Side chain swaps in a minibinder against a bacterial methyltransferase domain protein

A lone glutamate sat among the leucines and aromatic rings of the binding site, the only acidic side chain on a mostly oily surface. That surface, a helical stretch with neighboring loops, belonged to the target, a bacterial methyltransferase domain protein. Every structure and binding outcome described here was computed, and none was measured.

The target sequence: MRTAEQYKRLSIEEFTKAAETYETYETDDAGIYEPCRAEYPSILKEFEREPFEDLLDCGCGTGPMTSLLHKRWPNRRYTDLGLTPKMIEVARAKACANVRFVVSDCKDIPFEDSSFDVAICSMSFHHYPNLQDFFDSVSRVLRPGGKLVLNDSTGNALMVWFINHVELPLANLLHKGDVRIYSRKEIERMRQESRLTLEVFRNDRLWHLHAVMRKPRAI

The starting binder: LEELRRRLQYLLEEFKDYAEMFKDGMAKPNKSEEDIQAILAYVAAMRDLLEQIDEVEQQIAEAERQ

Structure prediction before any mutation:
Amino acid sequence: MRTAEQYKRLSIEEFTKAAETYETYETDDAGIYEPCRAEYPSILKEFEREPFEDLLDCGCGTGPMTSLLHKRWPNRRYTDLGLTPKMIEVARAKACANVRFVVSDCKDIPFEDSSFDVAICSMSFHHYPNLQDFFDSVSRVLRPGGKLVLNDSTGNALMVWFINHVELPLANLLHKGDVRIYSRKEIERMRQESRLTLEVFRNDRLWHLHAVMRKPRAI
Amino acid sequence: LEELRRRLQYLLEEFKDYAEMFKDGMAKPNKSEEDIQAILAYVAAMRDLLEQIDEVEQQIAEAERQ
């Protein structure tokens, strides 16, 4: 079994290779990175009703999500967090004025407690070797009453077994940095252990998760 | 309801058979291109079976609520 550092290295290698062409996929090619783009409408809807000032995007890639958010809400503060220096380099080259970029591991988010009103993690956490560390870290940096919007792959127990024991072992043979997907039950346990409450948890499609979780207000 | 449960059992047995073929294929040393294509075919079959299993399980759950 690979260590956390081995998975991290593989993820960096994979996305370093992709960074050179990622921009063309986002503008012109719906086939290769389209699953990430398909998540944007559900994420945008979460912010139409509730104001925010400080947003964190965990696993930002080349920054397309915050570019869309900035176009809609230009006077907010955006922070893009990503593991791969080359992807961040591409994101900085196209960045809007109010977007800050940080190269970091999401298991220990390098910001003060209660720094953000909202956090996003979309199509990213299946690369994290220890998802509990991510949930603990994002709970720490969210303000009381702040929310996490989480989109990724999930399924029932058999579907999760198939991905983790069939599809991912095959992909890892091809030097991909994917670690695993998590079942609904596993995600719920990690949410509870990080003291986040659940507002939305649904499978919009067979293999897909959309969740909204909230840090409780201080008593 | 009994017919849905029999179909579910059949689908699960087929899934298990493809999972064993996948495991055997992945364990083979020095894989040829034909070996890789067979593994990909097993994976595709298992994915299709998962979709059918999910559908039958939903039908069983609906029948049990009535």

The binder had 66 residues and faced the target with two helices. Below, residues numbered up to 66 are the binder's, and those above 150 are the target's. Each variant was made from the best design so far, called the template, and compared with it.

The first swap was R47H, in the second helix, where Arg47 lay against the target's Phe162 and Trp207 and formed a salt bridge with Glu167. The predicted strength of binding persisted, and the template stayed as it was. His47 touched only Phe162, so the contacts did not explain why the swap cost so little.

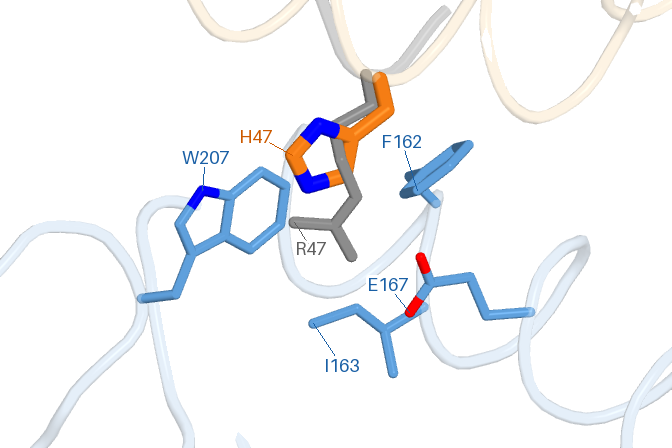
R47H, with the old side chain in gray, the new one in orange, and the target's Phe162, Ile163, Glu167 and Trp207 in blue. The close-ups each come from a single predicted structure, whose polar contacts are dashed; the text goes by what most predictions agree on, which may be fewer bonds.

Farther along that helix, L50I came with I53R. Leu50 had touched Leu158, Met159, Phe162 and Trp207, while Ile53 rested on Leu158. The modelled interaction gained strength, and this variant became the template. Ile50 gave up Trp207, Arg53 kept Leu158, and at the other end of the interface Lys31 reached Leu173 while Ile39 and Val43 met Leu170. The binder may have settled differently, though neither swap could be credited alone.

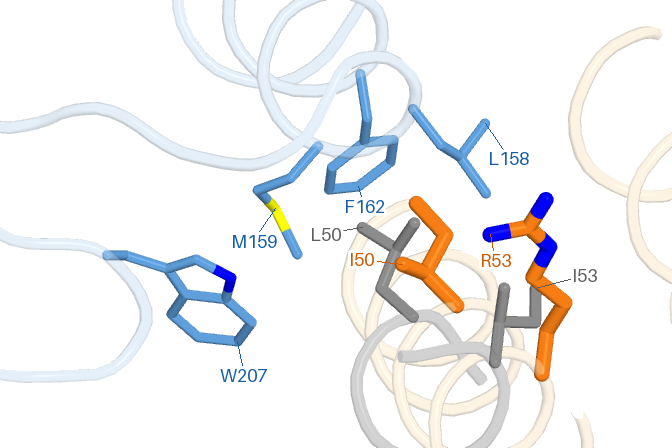
L50I and I53R beside the target's Leu158, Met159, Phe162 and Trp207.

The next variant combined I36L, M46A, R47E and I50A, all in the second helix. Ile36 had grazed Leu173 and Leu174, and the others all touched Phe162, with Arg47 also pairing with Glu167 and Ile50 covering Leu158 and Met159. It was predicted to bind far less avidly than the template and could not be placed reliably on the target. Stripping carbon from around Phe162 while bringing a negative charge toward Glu167 was a plausible cause.

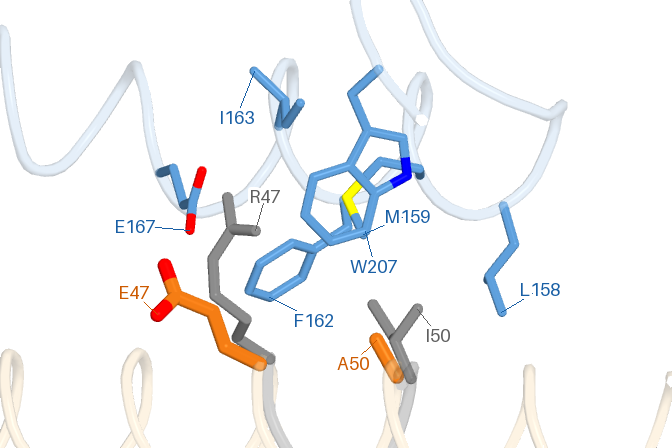
R47E and I50A, laid onto the earlier design's pose, near the target's Leu158, Met159, Phe162 and Glu167.

In the first helix, F22L replaced a ring that leaned on Val166. Predicted affinity stood below that of the template. Leu22 found no lasting partner, and Met26 and Lys31 both lost Leu173, although some contacts formed along the second helix. Leucine probably lacked the reach of the ring.

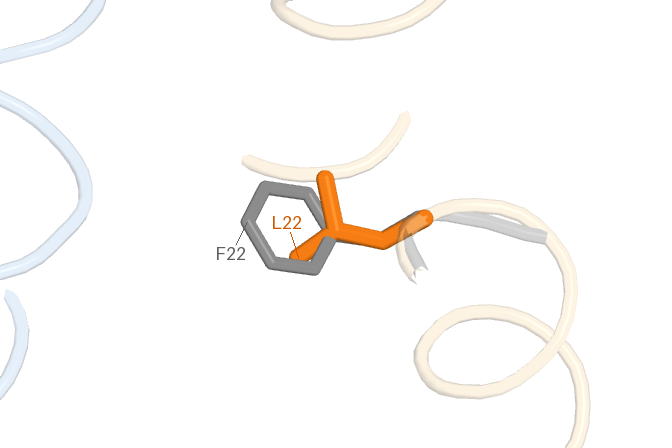
F22L, with the old binder laid onto the new pose and no target residue near enough to be drawn.

I50Q and R53M changed the isoleucine lying against Leu158, Met159 and Phe162 and the arginine beside Leu158. Applied to the template, the pair strongly disfavored predicted binding. No trustworthy bound arrangement emerged. Glutamine was the likelier culprit, since an amide is costly to bury among oily groups, but it was not tested alone.

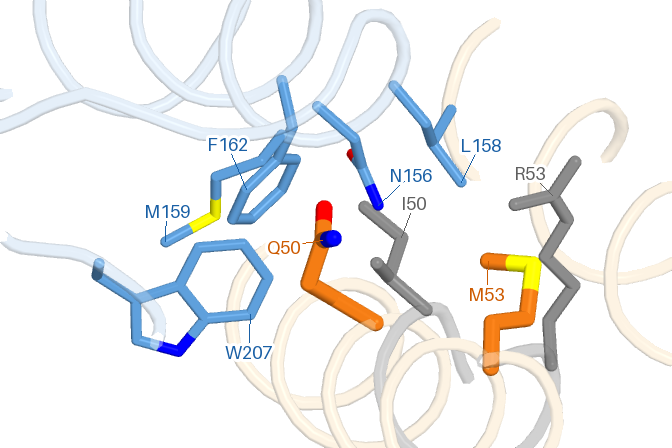
I50Q and R53M with the target's Leu158, Met159, Phe162 and Trp207.

L40M altered a residue of the second helix that touched Leu170. The swap seemed to leave computed affinity higher, and it was carried into the template. Met40 also touched Leu170, while Met26 let go of that residue. A flexible, unbranched chain may have fitted more comfortably, but the contacts gave no clear reason for the gain.

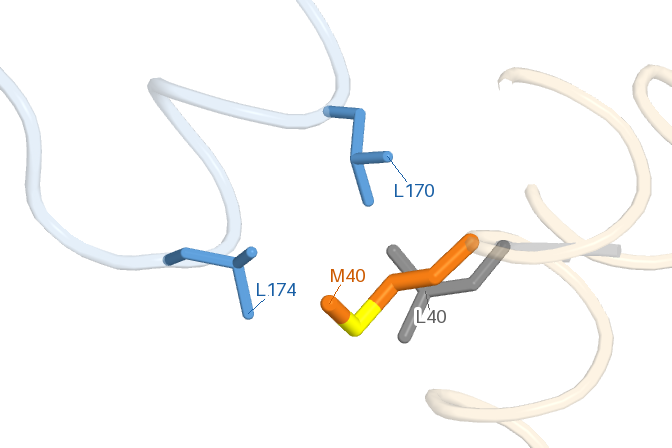
L40M next to the target's Leu170 and Leu174.

I50P, E51D, R53G and D54E arrived together. Ile50 had covered Leu158, Met159 and Phe162, Glu51 had brushed Trp207, Arg53 had touched Leu158, and Asp54 had rested on Trp207 while hydrogen bonding to Asn156. For this variant, the predicted strength of binding shrank sharply, and its position on the target was uncertain. Proline interrupts a helix's backbone hydrogen bonds and glycine loosens it, so this part of the second helix may have lost its shape.

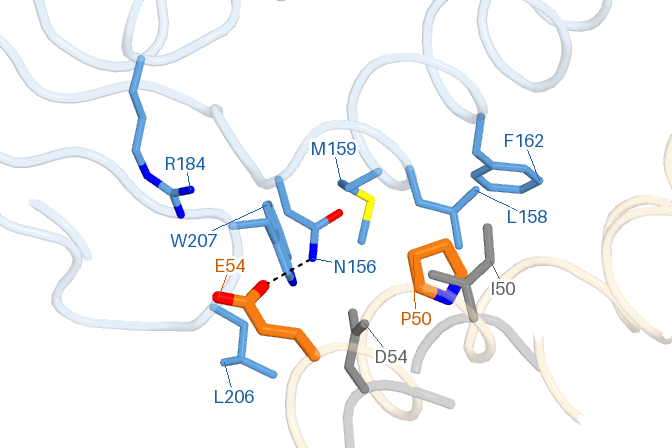
I50P and D54E with target residues including Asn156, Leu158, Met159, Phe162 and Trp207.

M40F and V43H put rings where Met40 had touched Leu170 and Val43 had touched Val166, Glu167 and Leu170. The modelled interaction lost a great deal of strength against the template. Yet Phe40 added Leu174, and His43 added Phe162 and a hydrogen bond to Glu167. Meanwhile Lys31 lost Leu173 and Ile39 lost Leu170. The rings may have wedged their neighbors away, or histidine may have been costly to bury.

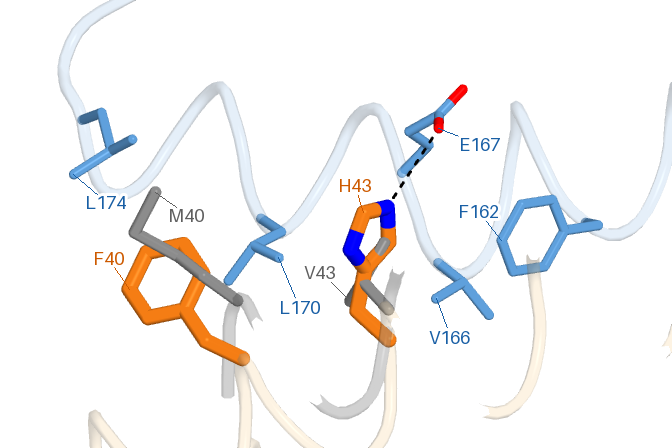
V43H and M40F facing the target's Phe162, Val166, Glu167, Leu170 and Leu174.

Another variant joined K31R, in the binder's loop, with R53I, D54F and E57Q. Lys31 had touched Leu173, Arg53 had touched Leu158, and Asp54 had engaged Asn156 and Trp207, while Glu57 had no consistent partner. The variant was expected to bind more avidly and became the template. Arg31 and Ile53 kept the same partners, Gln57 stayed free, and Phe54 lay on Met159 and Leu206. Arg47 and Ile50 also picked up Trp207. Covering an oily patch with a ring could have outweighed the lost hydrogen bond to Asn156, though the four swaps shared the credit.

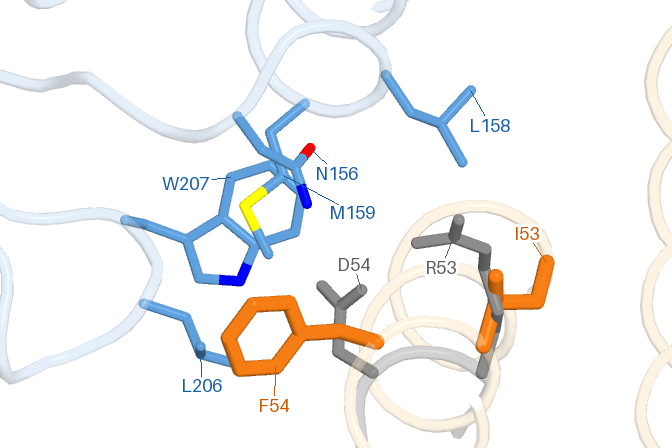
D54F and R53I among the target's Asn156, Leu158, Met159, Leu206 and Trp207.

Then came F15G, R47M, I50R and E51A. In the first helix, Phe15 had spanned Leu158, Trp161 and Phe162. Arg47 had paired with Glu167, Ile50 had sat in the oily cluster around Phe162, and Glu51 had touched Leu206 and hydrogen bonded to Trp207. Computed affinity stood far below that of the template, with no dependable picture of the complex. Removing a ring and polar partners while pushing a charge into that cluster was probably too much at once.

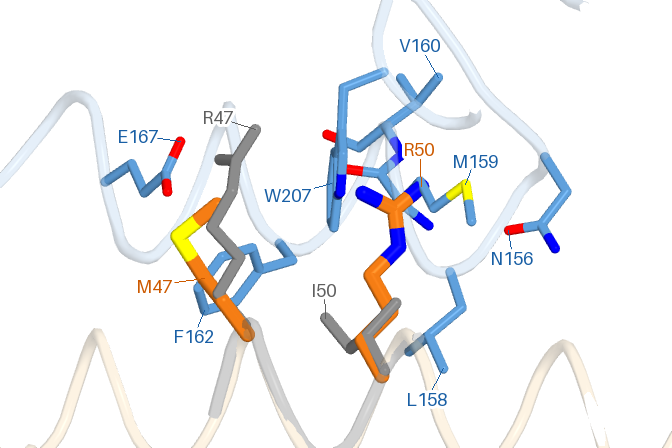
I50R and R47M, laid onto the earlier design's pose, near the target's Leu158, Met159, Phe162, Glu167 and Trp207.

R31K and I39L changed the loop residue on Leu173 and a second-helix residue on Leu170. Together they were neutral for predicted binding and were not kept. Both new side chains held the same partners, and Phe22 gained Leu170, suggesting that this end of the interface accepted close chemical relatives.

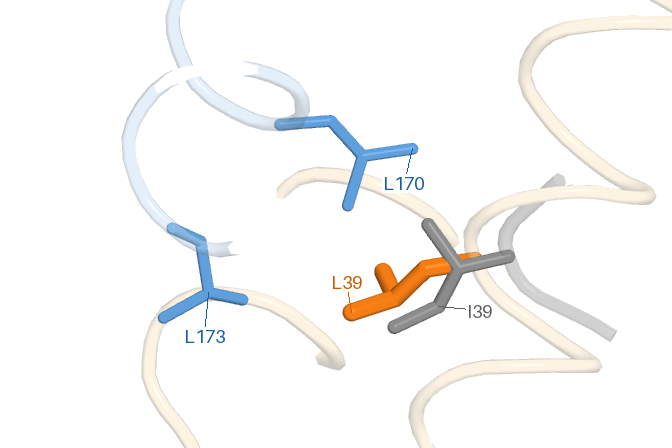
I39L beside the target's Leu170 and Leu173.

F54Y added a hydroxyl to the ring resting on Met159 and Leu206. It appeared to leave predicted affinity where it was, so Phe54 stayed. Tyr54 covered the same residues, and its hydroxyl presumably neither helped nor got in the way.

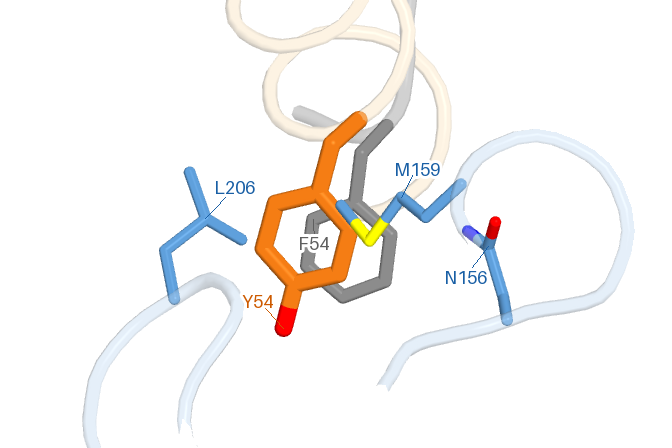
F54Y with the target's Asn156, Met159 and Leu206.

F22W enlarged the ring that touched Val166. The computed strength of binding held about steady, and the template was unchanged. Trp22 kept Val166 and reached His165, but Phe15 lost Leu158 and Trp161. Gains and losses along the first helix may have cancelled.

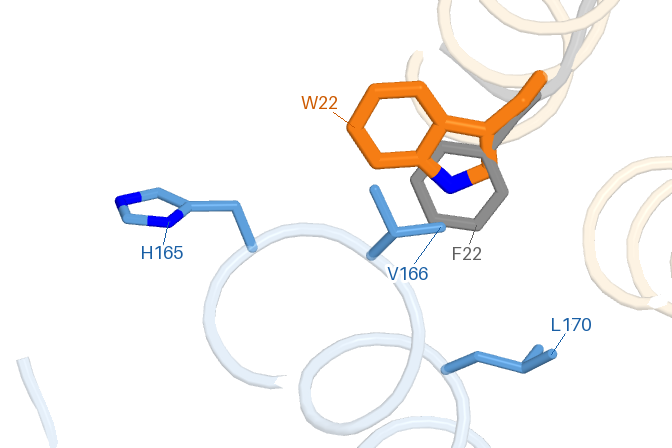
F22W near the target's His165, Val166 and Leu170.

I39F and I50A enlarged the residue on Leu170 and trimmed the one amid Leu158, Met159, Phe162 and Trp207. The modelled interaction kept roughly the strength of the template, which stayed in place. Ala50 retained only Trp207, whereas Phe39 spread over Leu170 and Leu173, and Ile36 also met Leu173. Better packing at one end may have paid for a gap at the other, or position 50 may have needed little bulk in this template.

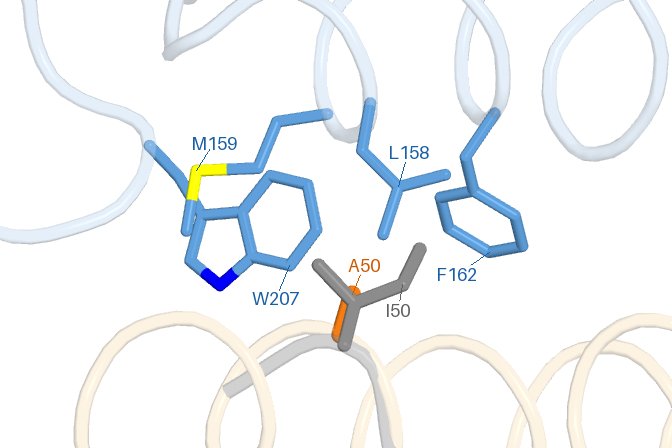
I50A opposite the target's Leu158, Met159, Phe162 and Trp207.

F22S, M26S, I39L and F54E involved both helices. Phe22 had touched Val166, Met26 had lain on Pro169 and Leu173, Ile39 on Leu170, and Phe54 on Met159 and Leu206. The variant was predicted to bind less avidly than the template. Ser22 only skimmed Val166 and Ser26 held nothing consistently, while Leu39 and Glu54 kept their partners and Glu54 added a hydrogen bond to Asn156. The short, polar serines were the likeliest cause.

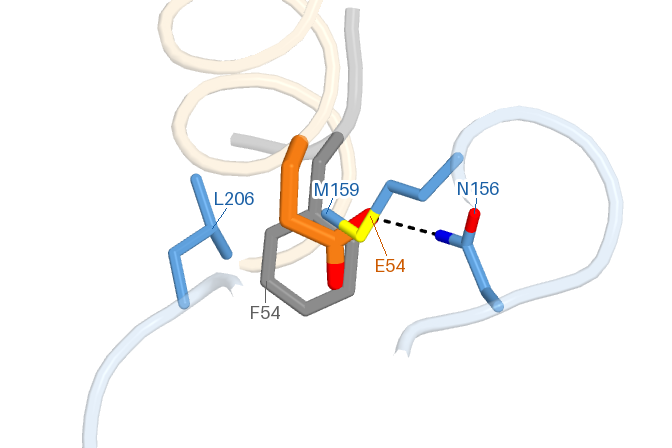
F54E alongside the target's Asn156, Met159 and Leu206.

R47F put a ring in place of the arginine that touched Phe162 and Trp207 and paired with Glu167. Expected affinity stood far below that of the template. Phe47 met Met159 and Phe162, but the salt bridge was gone, Glu51 lost its hold on Trp207, and Ile39 left Leu170. Oily contact apparently could not replace the polar network around the arginine.

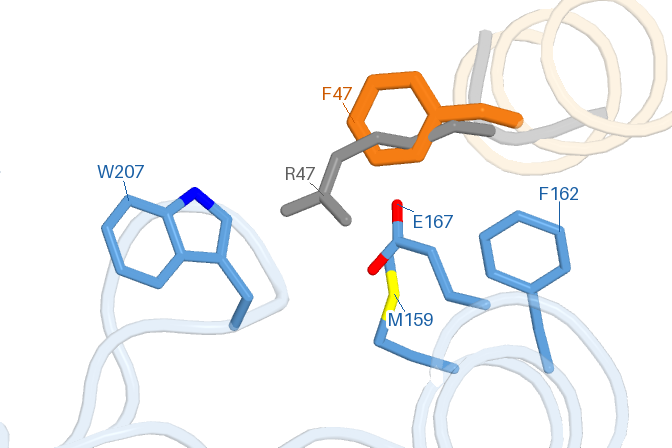
R47F with the target's Met159, Phe162, Glu167 and Trp207.

F22Y, R31E, I36Y and R47E were tried as a group. The old residues had, respectively, touched Val166, touched Leu173, grazed Leu174, and bridged to Glu167 beside Phe162 and Trp207. Applied to the template, the swaps heavily disfavored modelled binding. Tyr22 kept Val166, but Glu31 and Tyr36 had no stable partners, and Met26 lost Pro169 and Leu173. Glu47 remained on Phe162 with its charge close to Glu167, so repulsion probably contributed.

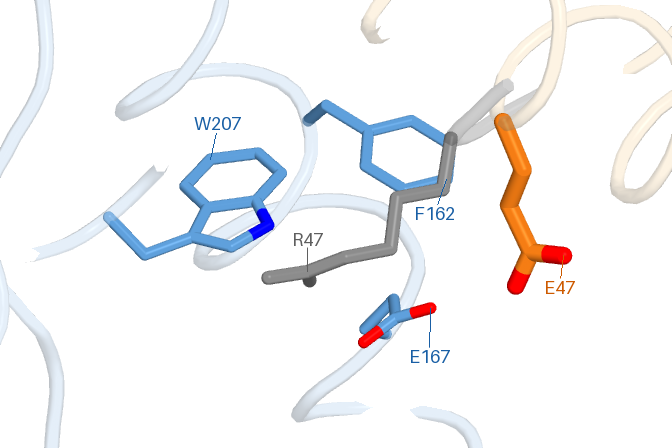
R47E beside the target's Phe162, Glu167 and Trp207.

R47N placed a short, neutral amide where arginine had reached Phe162, Glu167 and Trp207. It seemed to leave predicted affinity far lower. Asn47 touched only Phe162, and again Glu51 parted from Trp207 and Ile39 from Leu170. Because histidine had been tolerated in the starting design, the missing salt bridge was unlikely to be the whole story. Arginine may have mattered more in this template by supporting neighboring contacts, or histidine may have been an unusually good stand-in.

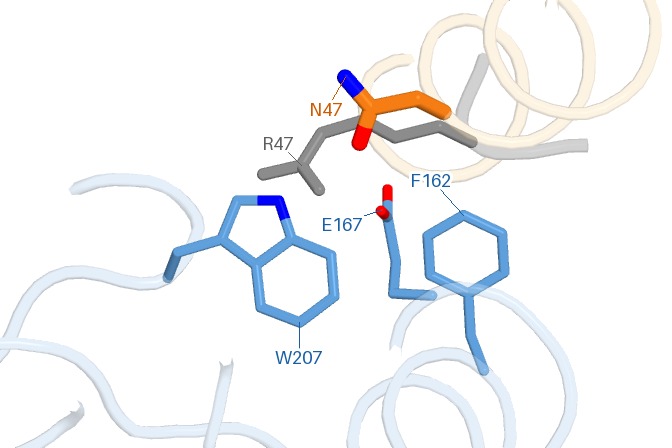
R47N beside the target's Phe162, Glu167 and Trp207.

The best design overall was the template that emerged from K31R, R53I, D54F and E57Q. With position 53 back at isoleucine, it differed from the start by K31R, L40M, L50I, D54F and E57Q. It was predicted to bind far better than the start, through a confidently modelled interface.

Its sequence: LEELRRRLQYLLEEFKDYAEMFKDGMAKPNRSEEDIQAIMAYVAAMRDLIEQIFEVQQQIAEAERQ

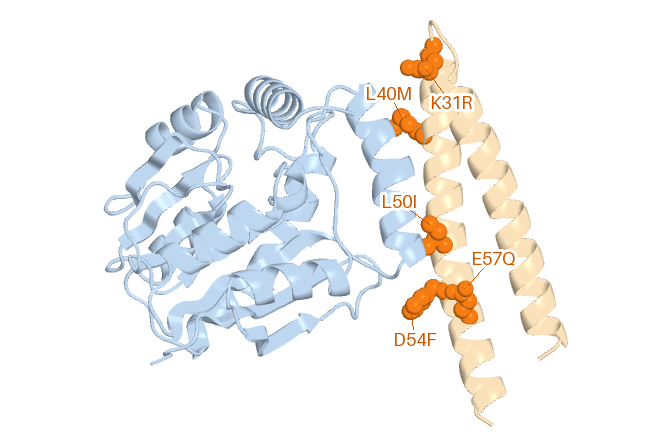
The whole final complex, with the target in pale blue, the binder in pale orange, and side chains that differ from the start as orange spheres.

For this target, the predictions favored a broad oily face with a few well-placed polar groups. Phe15, Met46, Ile50 and Ile53 covered the area around the target's Leu158 and Phe162, and either phenylalanine or tyrosine at 54 suited Met159 and Leu206. An aromatic ring at 22 served Val166, while Met26, Ile39, Met40, Val43 and a long arginine or lysine at 31 covered the stretch out to Leu173. Arginine was the safest choice at 47, where it paired with Glu167, next to the hydrogen bond from Glu51 to Trp207.

The predictions disfavored leucine at 22 and phenylalanine or asparagine at 47, each tested alone. Grouped swaps argued, less certainly, against a negative charge at 47, polar residues or proline at 50, glycine at 15 or 53, serines at 22 and 26, and rings at both 40 and 43.